# Fitting a minibinder to an ECF sigma factor

A protein surface that mixes aliphatic side chains with arginines poses a chemical problem: a partner must shield nonpolar groups from water without stranding charged ones. The target here presents such a surface. It is an RNA polymerase sigma-70 factor of the ECF subfamily from Streptacidiphilus jiangxiensis, possibly one domain of the full protein.

Target sequence: MNIPLPIAGAPRSPGAGAGRVSGRRARPGPAVERIADLLGRTAQGDAAAFAALYDVLVPDIWLAALAVCHDATTARKATEQVFVELWRAAPLLAAQPDCPVSRLLRLTHRVLRLHAEPPDSE

Starting binder, 94 residues: SEEDLKEFKKILKKVAKKLEKKLGEEVELDAEINEDGDYIITIKAGGNEKNILLPKDEDEDLRIESNDDDNDELLLILFKEIYKFIDIIKRASQ

A model of the two together, with the target as the first chain:
Amino acid sequence: MNIPLPIAGAPRSPGAGAGRVSGRRARPGPAVERIADLLGRTAQGDAAAFAALYDVLVPDIWLAALAVCHDATTARKATEQVFVELWRAAPLLAAQPDCPVSRLLRLTHRVLRLHAEPPDSE
Amino acid sequence: SEEDLKEFKKILKKVAKKLEKKLGEEVELDAEINEDGDYIITIKAGGNEKNILLPKDEDEDLRIESNDDDNDELLLILFKEIYKFIDIIKRASQ
């Protein structure tokens, strides 16, 4: 555990030593844990956490938007709207007791279906 | 429609095989249409089950039910694959 010590005034954190848990306990995967952490910090108004959440999610949301919208201009608008709604809803999403991934999936689906081309029924 | 459901099930089989490789365990994905015309997608892996209800009514949000809170990784992986069948789900919601 000998990491190069920071300069004086940075003692080892007492809380970090007290909070050590077994290294292989079962827990959600790292991606889910990161999303939950970033969402919680976004809910507190942390713009850097929101930017990180954007970077994590945008590849998947962009591909979903393209599949729904069938053109890049509409897909870009839909993708941006997902993140606008995510910023607005983050306190609600973070406060819910269920899985944050479930909340993100519902939000993404709701936004994307509003931007999808109507089914051709003519 | 029945034709869209068949196409959707074919996509789900491909996604299930992809997920089995990633998870190293058996994955089942299936879909059905309930009496109200809603699509219900079921994902099962490792004793965990998620049901995703996609309402026929465009004004209603999807709903997700789980028998286990610990299968969030499974839902995240499905979320990353959702783009492959959103278009079919939208057509089937007519």

All structures and binding effects are computed, so however reasonable they look, none has been measured. Each variant is built on and compared with the incumbent, the best design so far. The first incumbent is the starting binder, which has no reliable placement on the target.

## Variant 1

D87A leaves predicted binding about the same. Removing this carboxylate from the binder's second helix is not enough to establish a convincing complex, and the substitution is set aside.

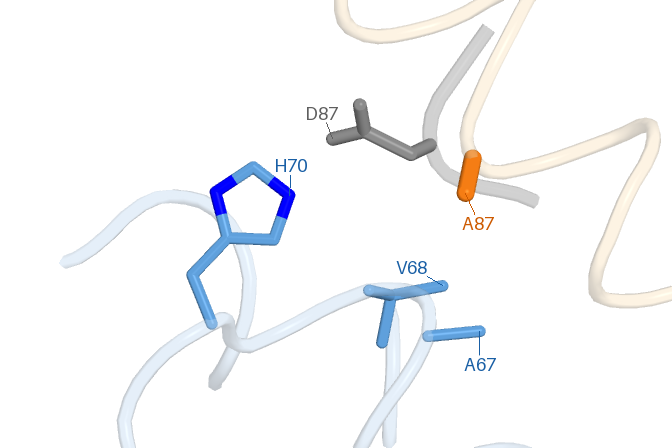
D87A near target Ala67, Val68 and His70, with the old side chain gray, the new one orange and target residues blue. Here and below, any dashes link polar atoms that lie close in one sampled model; a bond that most other predictions lack is treated as absent in the text.

## Variant 2

With I52A and L62F, predicted binding is weaker. One shrinks a side chain in the binder's third strand and the other enlarges one in a loop. Neither design docks reliably, so contacts cannot explain the decline.

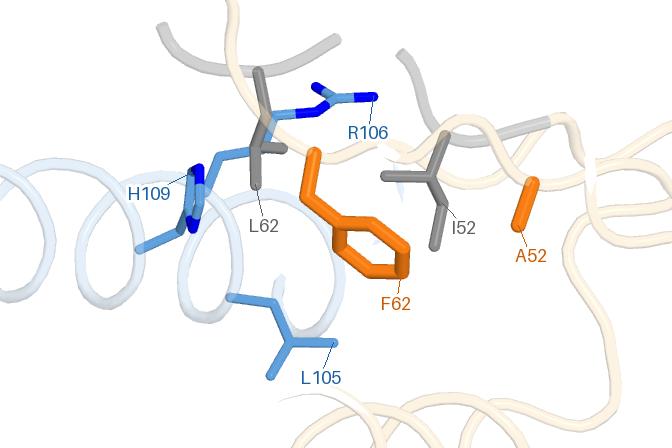
L62F and I52A, with target Leu105, Arg106 and His109.

## Variant 3

E60K and I64L together are predicted to impair binding. They reverse a loop charge and move a branch point in the fourth strand, but without a trustworthy interface neither can be blamed individually.

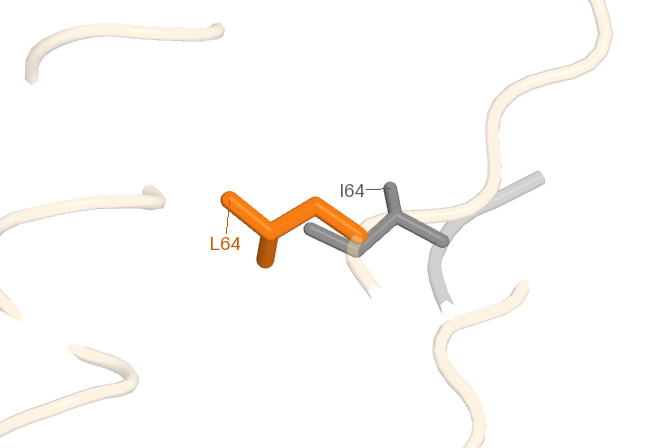
I64L, with the old binder overlaid on the new pose and no target residue close enough to draw.

## Variant 4

The R63I variant is expected to be a weaker binder. The fourth strand trades a positive charge for a branched hydrocarbon, and placement remains too uncertain to say why that costs anything.

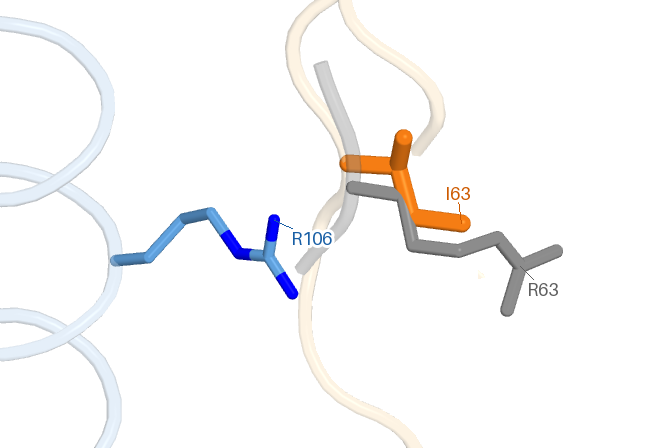
R63I, with target Arg106.

## Variant 5

Combining E73A, L76V, D87N and R91K makes predicted binding weaker. All four lie in the second helix, which loses two negative charges without gaining a dependable position on the target.

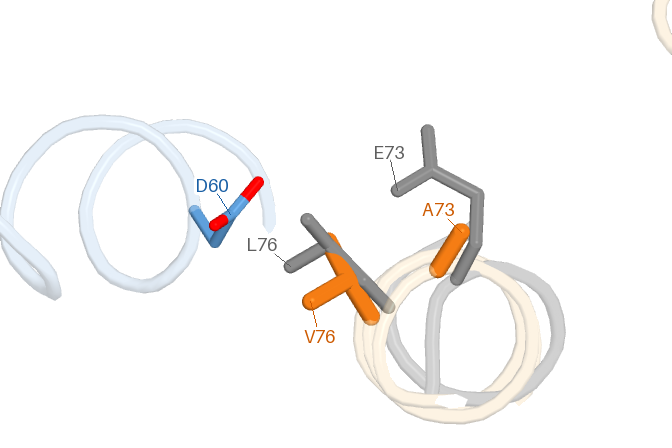
L76V and E73A near target Asp60, with the old binder overlaid on the new pose.

## Variant 6

D61Y, L76E, K80F and Y83L are jointly predicted to impair binding. They redistribute charges and rings across a loop and the second helix, again with no credible contacts to interpret.

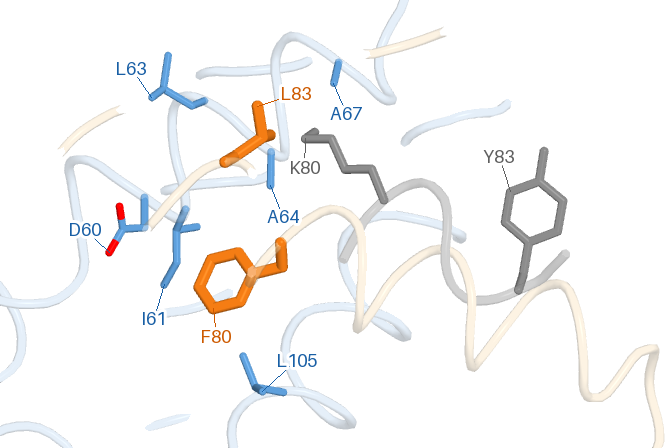
Y83L and K80F near target Asp60, Ile61, Leu63, Ala64, Ala67 and Leu105, with the old binder overlaid on the new pose.

## Variant 7

After I43L, predicted binding is weaker. This swap of isomers in the second strand leaves the docking unresolved and the cause unclear.

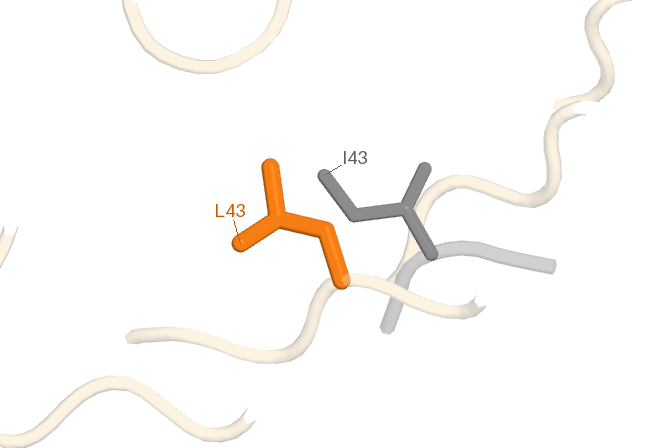
I43L, with no target residue close enough to draw.

## Variant 8

L54K with L76P yields what is expected to be a weaker binder. Lysine charges a nonpolar position in the third strand, and proline may disrupt the second helix, though no reliable complex supports either explanation. The starting design remains the incumbent.

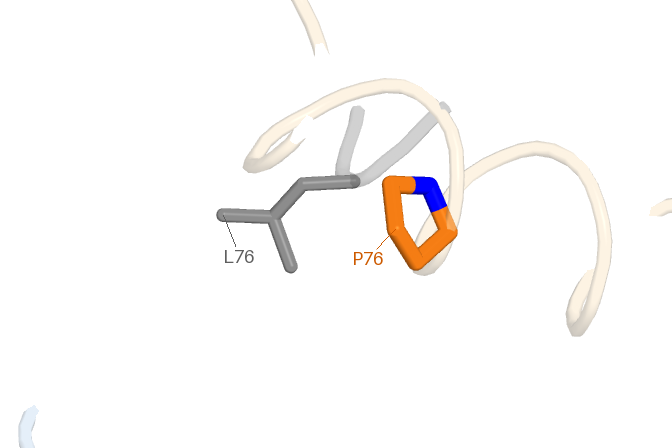
L76P, with the old binder overlaid on the new pose and no target residue close enough to draw.

## Variant 9

With Y83F and D87A, predicted binding is far stronger. A well-defined complex appears, in which binder Phe83 nestles among target Ala64, Val68, Leu105, Thr108, His109 and Leu112, while binder Ala87 rests against target Val68.

Variant 1 differs only in retaining Tyr83, so removing the hydroxyl is decisive when Ala87 is present. Plausibly, this largely nonpolar pocket welcomes the ring but cannot repay the cost of stripping water from a hydroxyl. Whether Ala87 is also needed is untested. Both substitutions enter the new incumbent.

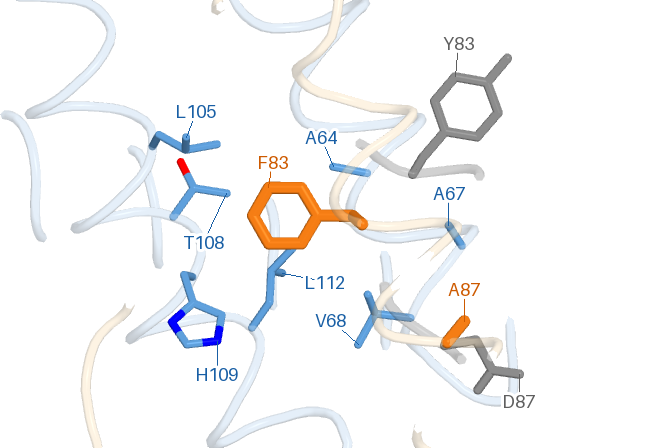
Y83F and D87A, with target Ala64, Ala67, Val68, Leu105, Thr108, His109 and Leu112.

## Variant 10

F83V is predicted to impair binding severely. Where the binder's ring spanned the pocket from target Ala64 to Leu112, valine leaves no dependable complex. It is probably too short to fill the space, and Phe83 stays.

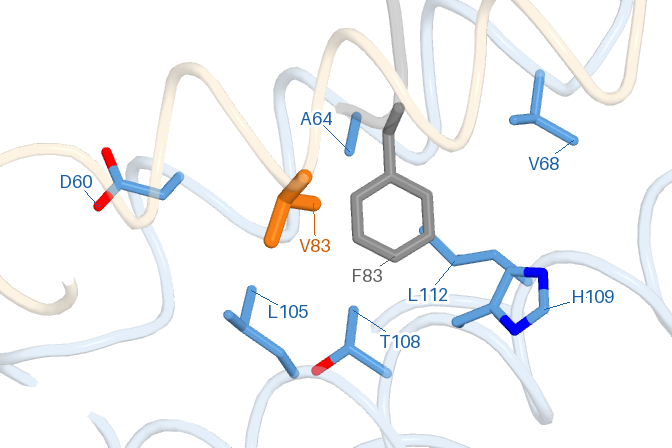
F83V, with target Asp60, Ala64, Val68, Leu105, Thr108, His109 and Leu112.

## Variant 11

E58F makes little difference to predicted binding. In a binder loop, Glu58's backbone hydrogen bond to target Arg113 gives way to Phe58 lying against Leu112, Arg113 and Ala116. Elsewhere, binder Asp72 gains a hydrogen bond to target Ser102, and binder Ala87 reaches target Ala67. Gains and losses may cancel, and the incumbent stands.

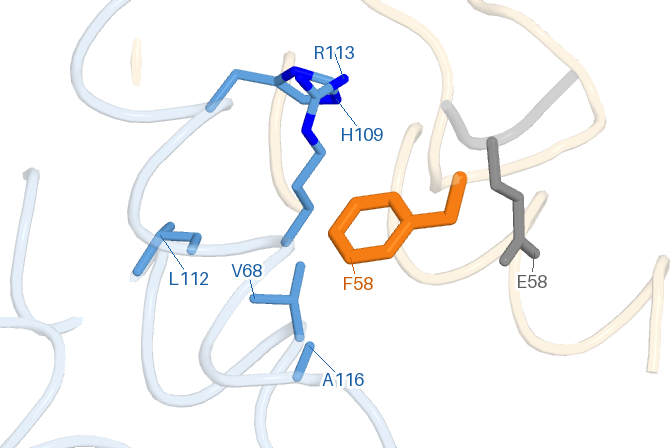
E58F near target Val68, His109, Leu112, Arg113 and Ala116, with the old binder overlaid on the new pose.

## Variant 12

The F83M variant is expected to be a weaker binder. Methionine retains target Ala64, Leu105, Thr108 and His109 but loses Val68 and Leu112, and a new contact between binder Leu75 and target Leu105 does not compensate. A flexible chain seems to fill the pocket better than valine but less fully than the ring, which is kept.

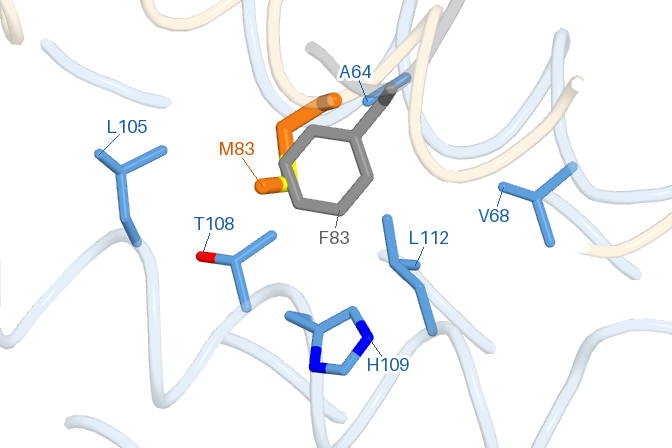
F83M, with target Ala64, Val68, Leu105, Thr108, His109 and Leu112.

## Variant 13

D72G is predicted to improve binding. In the binder's second helix, Asp72 pressed against target Val32, Cys99 and Val101 and hydrogen-bonded to the Val101 backbone. Glycine only grazes those residues, while binder Leu75 gains contact with target Leu105. Removing a charge from nonpolar surroundings may be worth more than the lost bond, or may let the helix settle better. This variant becomes the incumbent.

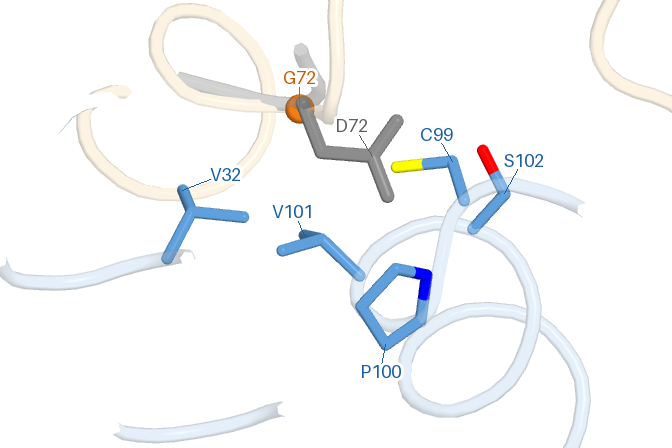
D72G, with target Val32, Cys99, Pro100, Val101 and Ser102.

## Variant 14

With D69S and F83L, predicted binding is much weaker. Binder loop residue Asp69 brushed target Arg24, Arg25 and Ala26, whereas serine hydrogen-bonds to the Arg24 backbone. Leu83 keeps target Ala64, Leu105 and Thr108 but loses Val68, His109 and Leu112. Binder Lys80 and Ile86 pick up target Asp60 and His109, respectively. An underfilled pocket would fit the valine and methionine results, although the two substitutions are not separated. Neither is retained.

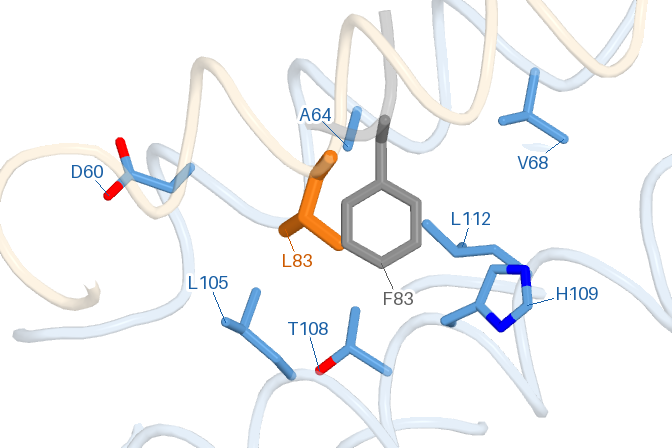
F83L, with target Asp60, Ala64, Val68, Leu105, Thr108, His109 and Leu112.

## Variant 15

N48F, L62A, I64F and D69L together are predicted to impair binding greatly, and the complex loses its defined arrangement. In the incumbent, binder Leu62 contacts target Arg106 and His109, and binder Ile64 contacts target Ser102 and Leu105. Binder Asn48 has no consistent partner, and Asp69 only skims the target. Shrinking Leu62 while enlarging Ile64 could spoil the fit, but no single substitution is isolated, and all are discarded.

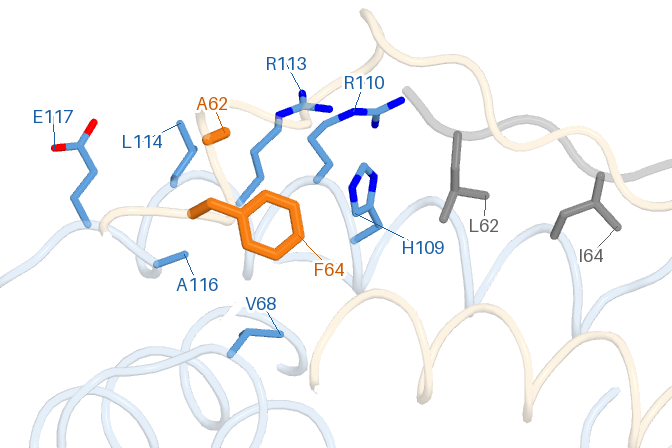
L62A and I64F near target Val68, His109, Arg110, Arg113, Leu114, Ala116 and Glu117, with the variant overlaid on the earlier design's pose.

## Variant 16

L23I, E26K, E60H and D69G give what is expected to be a stronger binder. Binder positions 23, in the first helix, and 26, in a loop, make no lasting target contact before or after. His60 preserves Glu60's backbone hydrogen bond to target Arg113, and Gly69 brushes target Arg25 and Ala26 but no longer Arg24. Binder Glu73 gains a hydrogen bond to the target's Ala31 backbone. A more flexible loop might help seat the helix, but these modest changes do not reveal which substitution matters. All four are carried forward.

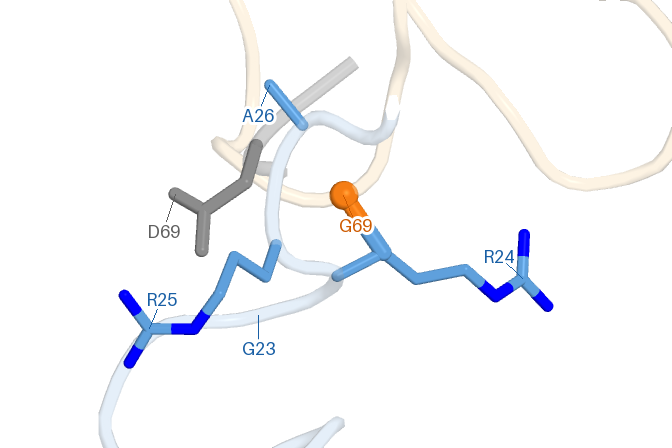
D69G near target Gly23, Arg24, Arg25 and Ala26, with the old binder overlaid on the new pose.

## The resulting design

Variant 16 is the best overall, carrying L23I, E26K, E60H, D69G, D72G, Y83F and D87A. Its interface is modelled with confidence, and its predicted binding is far stronger than the starting design's.

Final sequence: SEEDLKEFKKILKKVAKKLEKKIGEKVELDAEINEDGDYIITIKAGGNEKNILLPKDEDHDLRIESNDGDNGELLLILFKEIFKFIAIIKRASQ

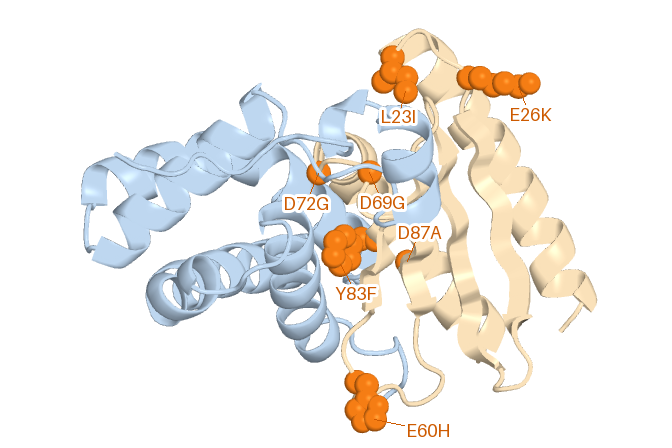
The whole final complex, with the target pale blue, the binder pale orange and side chains that differ from the start as orange spheres.

## What this target wants

The predictions favor a largely nonpolar helix face anchored by binder Phe83, in the pocket formed by target Ala64, Val68, Leu105, Thr108, His109 and Leu112. Small Ala87 fits beside it against target Val68. Binder Leu75, Leu76, Phe79 and Ile82 extend the face over target residues including Ile35, Ile61, Val101 and Leu105, while binder Leu62 and Ile64 add aliphatic contacts with target His109 and Leu105, respectively. These supporting roles rest on modelled contacts rather than isolated tests.

Polar groups secure the edges. The backbone of binder residues 58 to 60 hydrogen-bonds to target Arg113, and binder Asp61 forms salt bridges with target Arg110 and Arg113. Binder Glu73 bonds to the target backbone at Gly29, Ala31 and Val32, and binder Lys90 does so at Ala116.

At binder position 72, the predictions prefer glycine to aspartate. At 83, they argue against both a hydroxyl on the ring and a smaller, nonaromatic side chain. Additional contacts alone, like those of Phe58, need not improve predicted binding.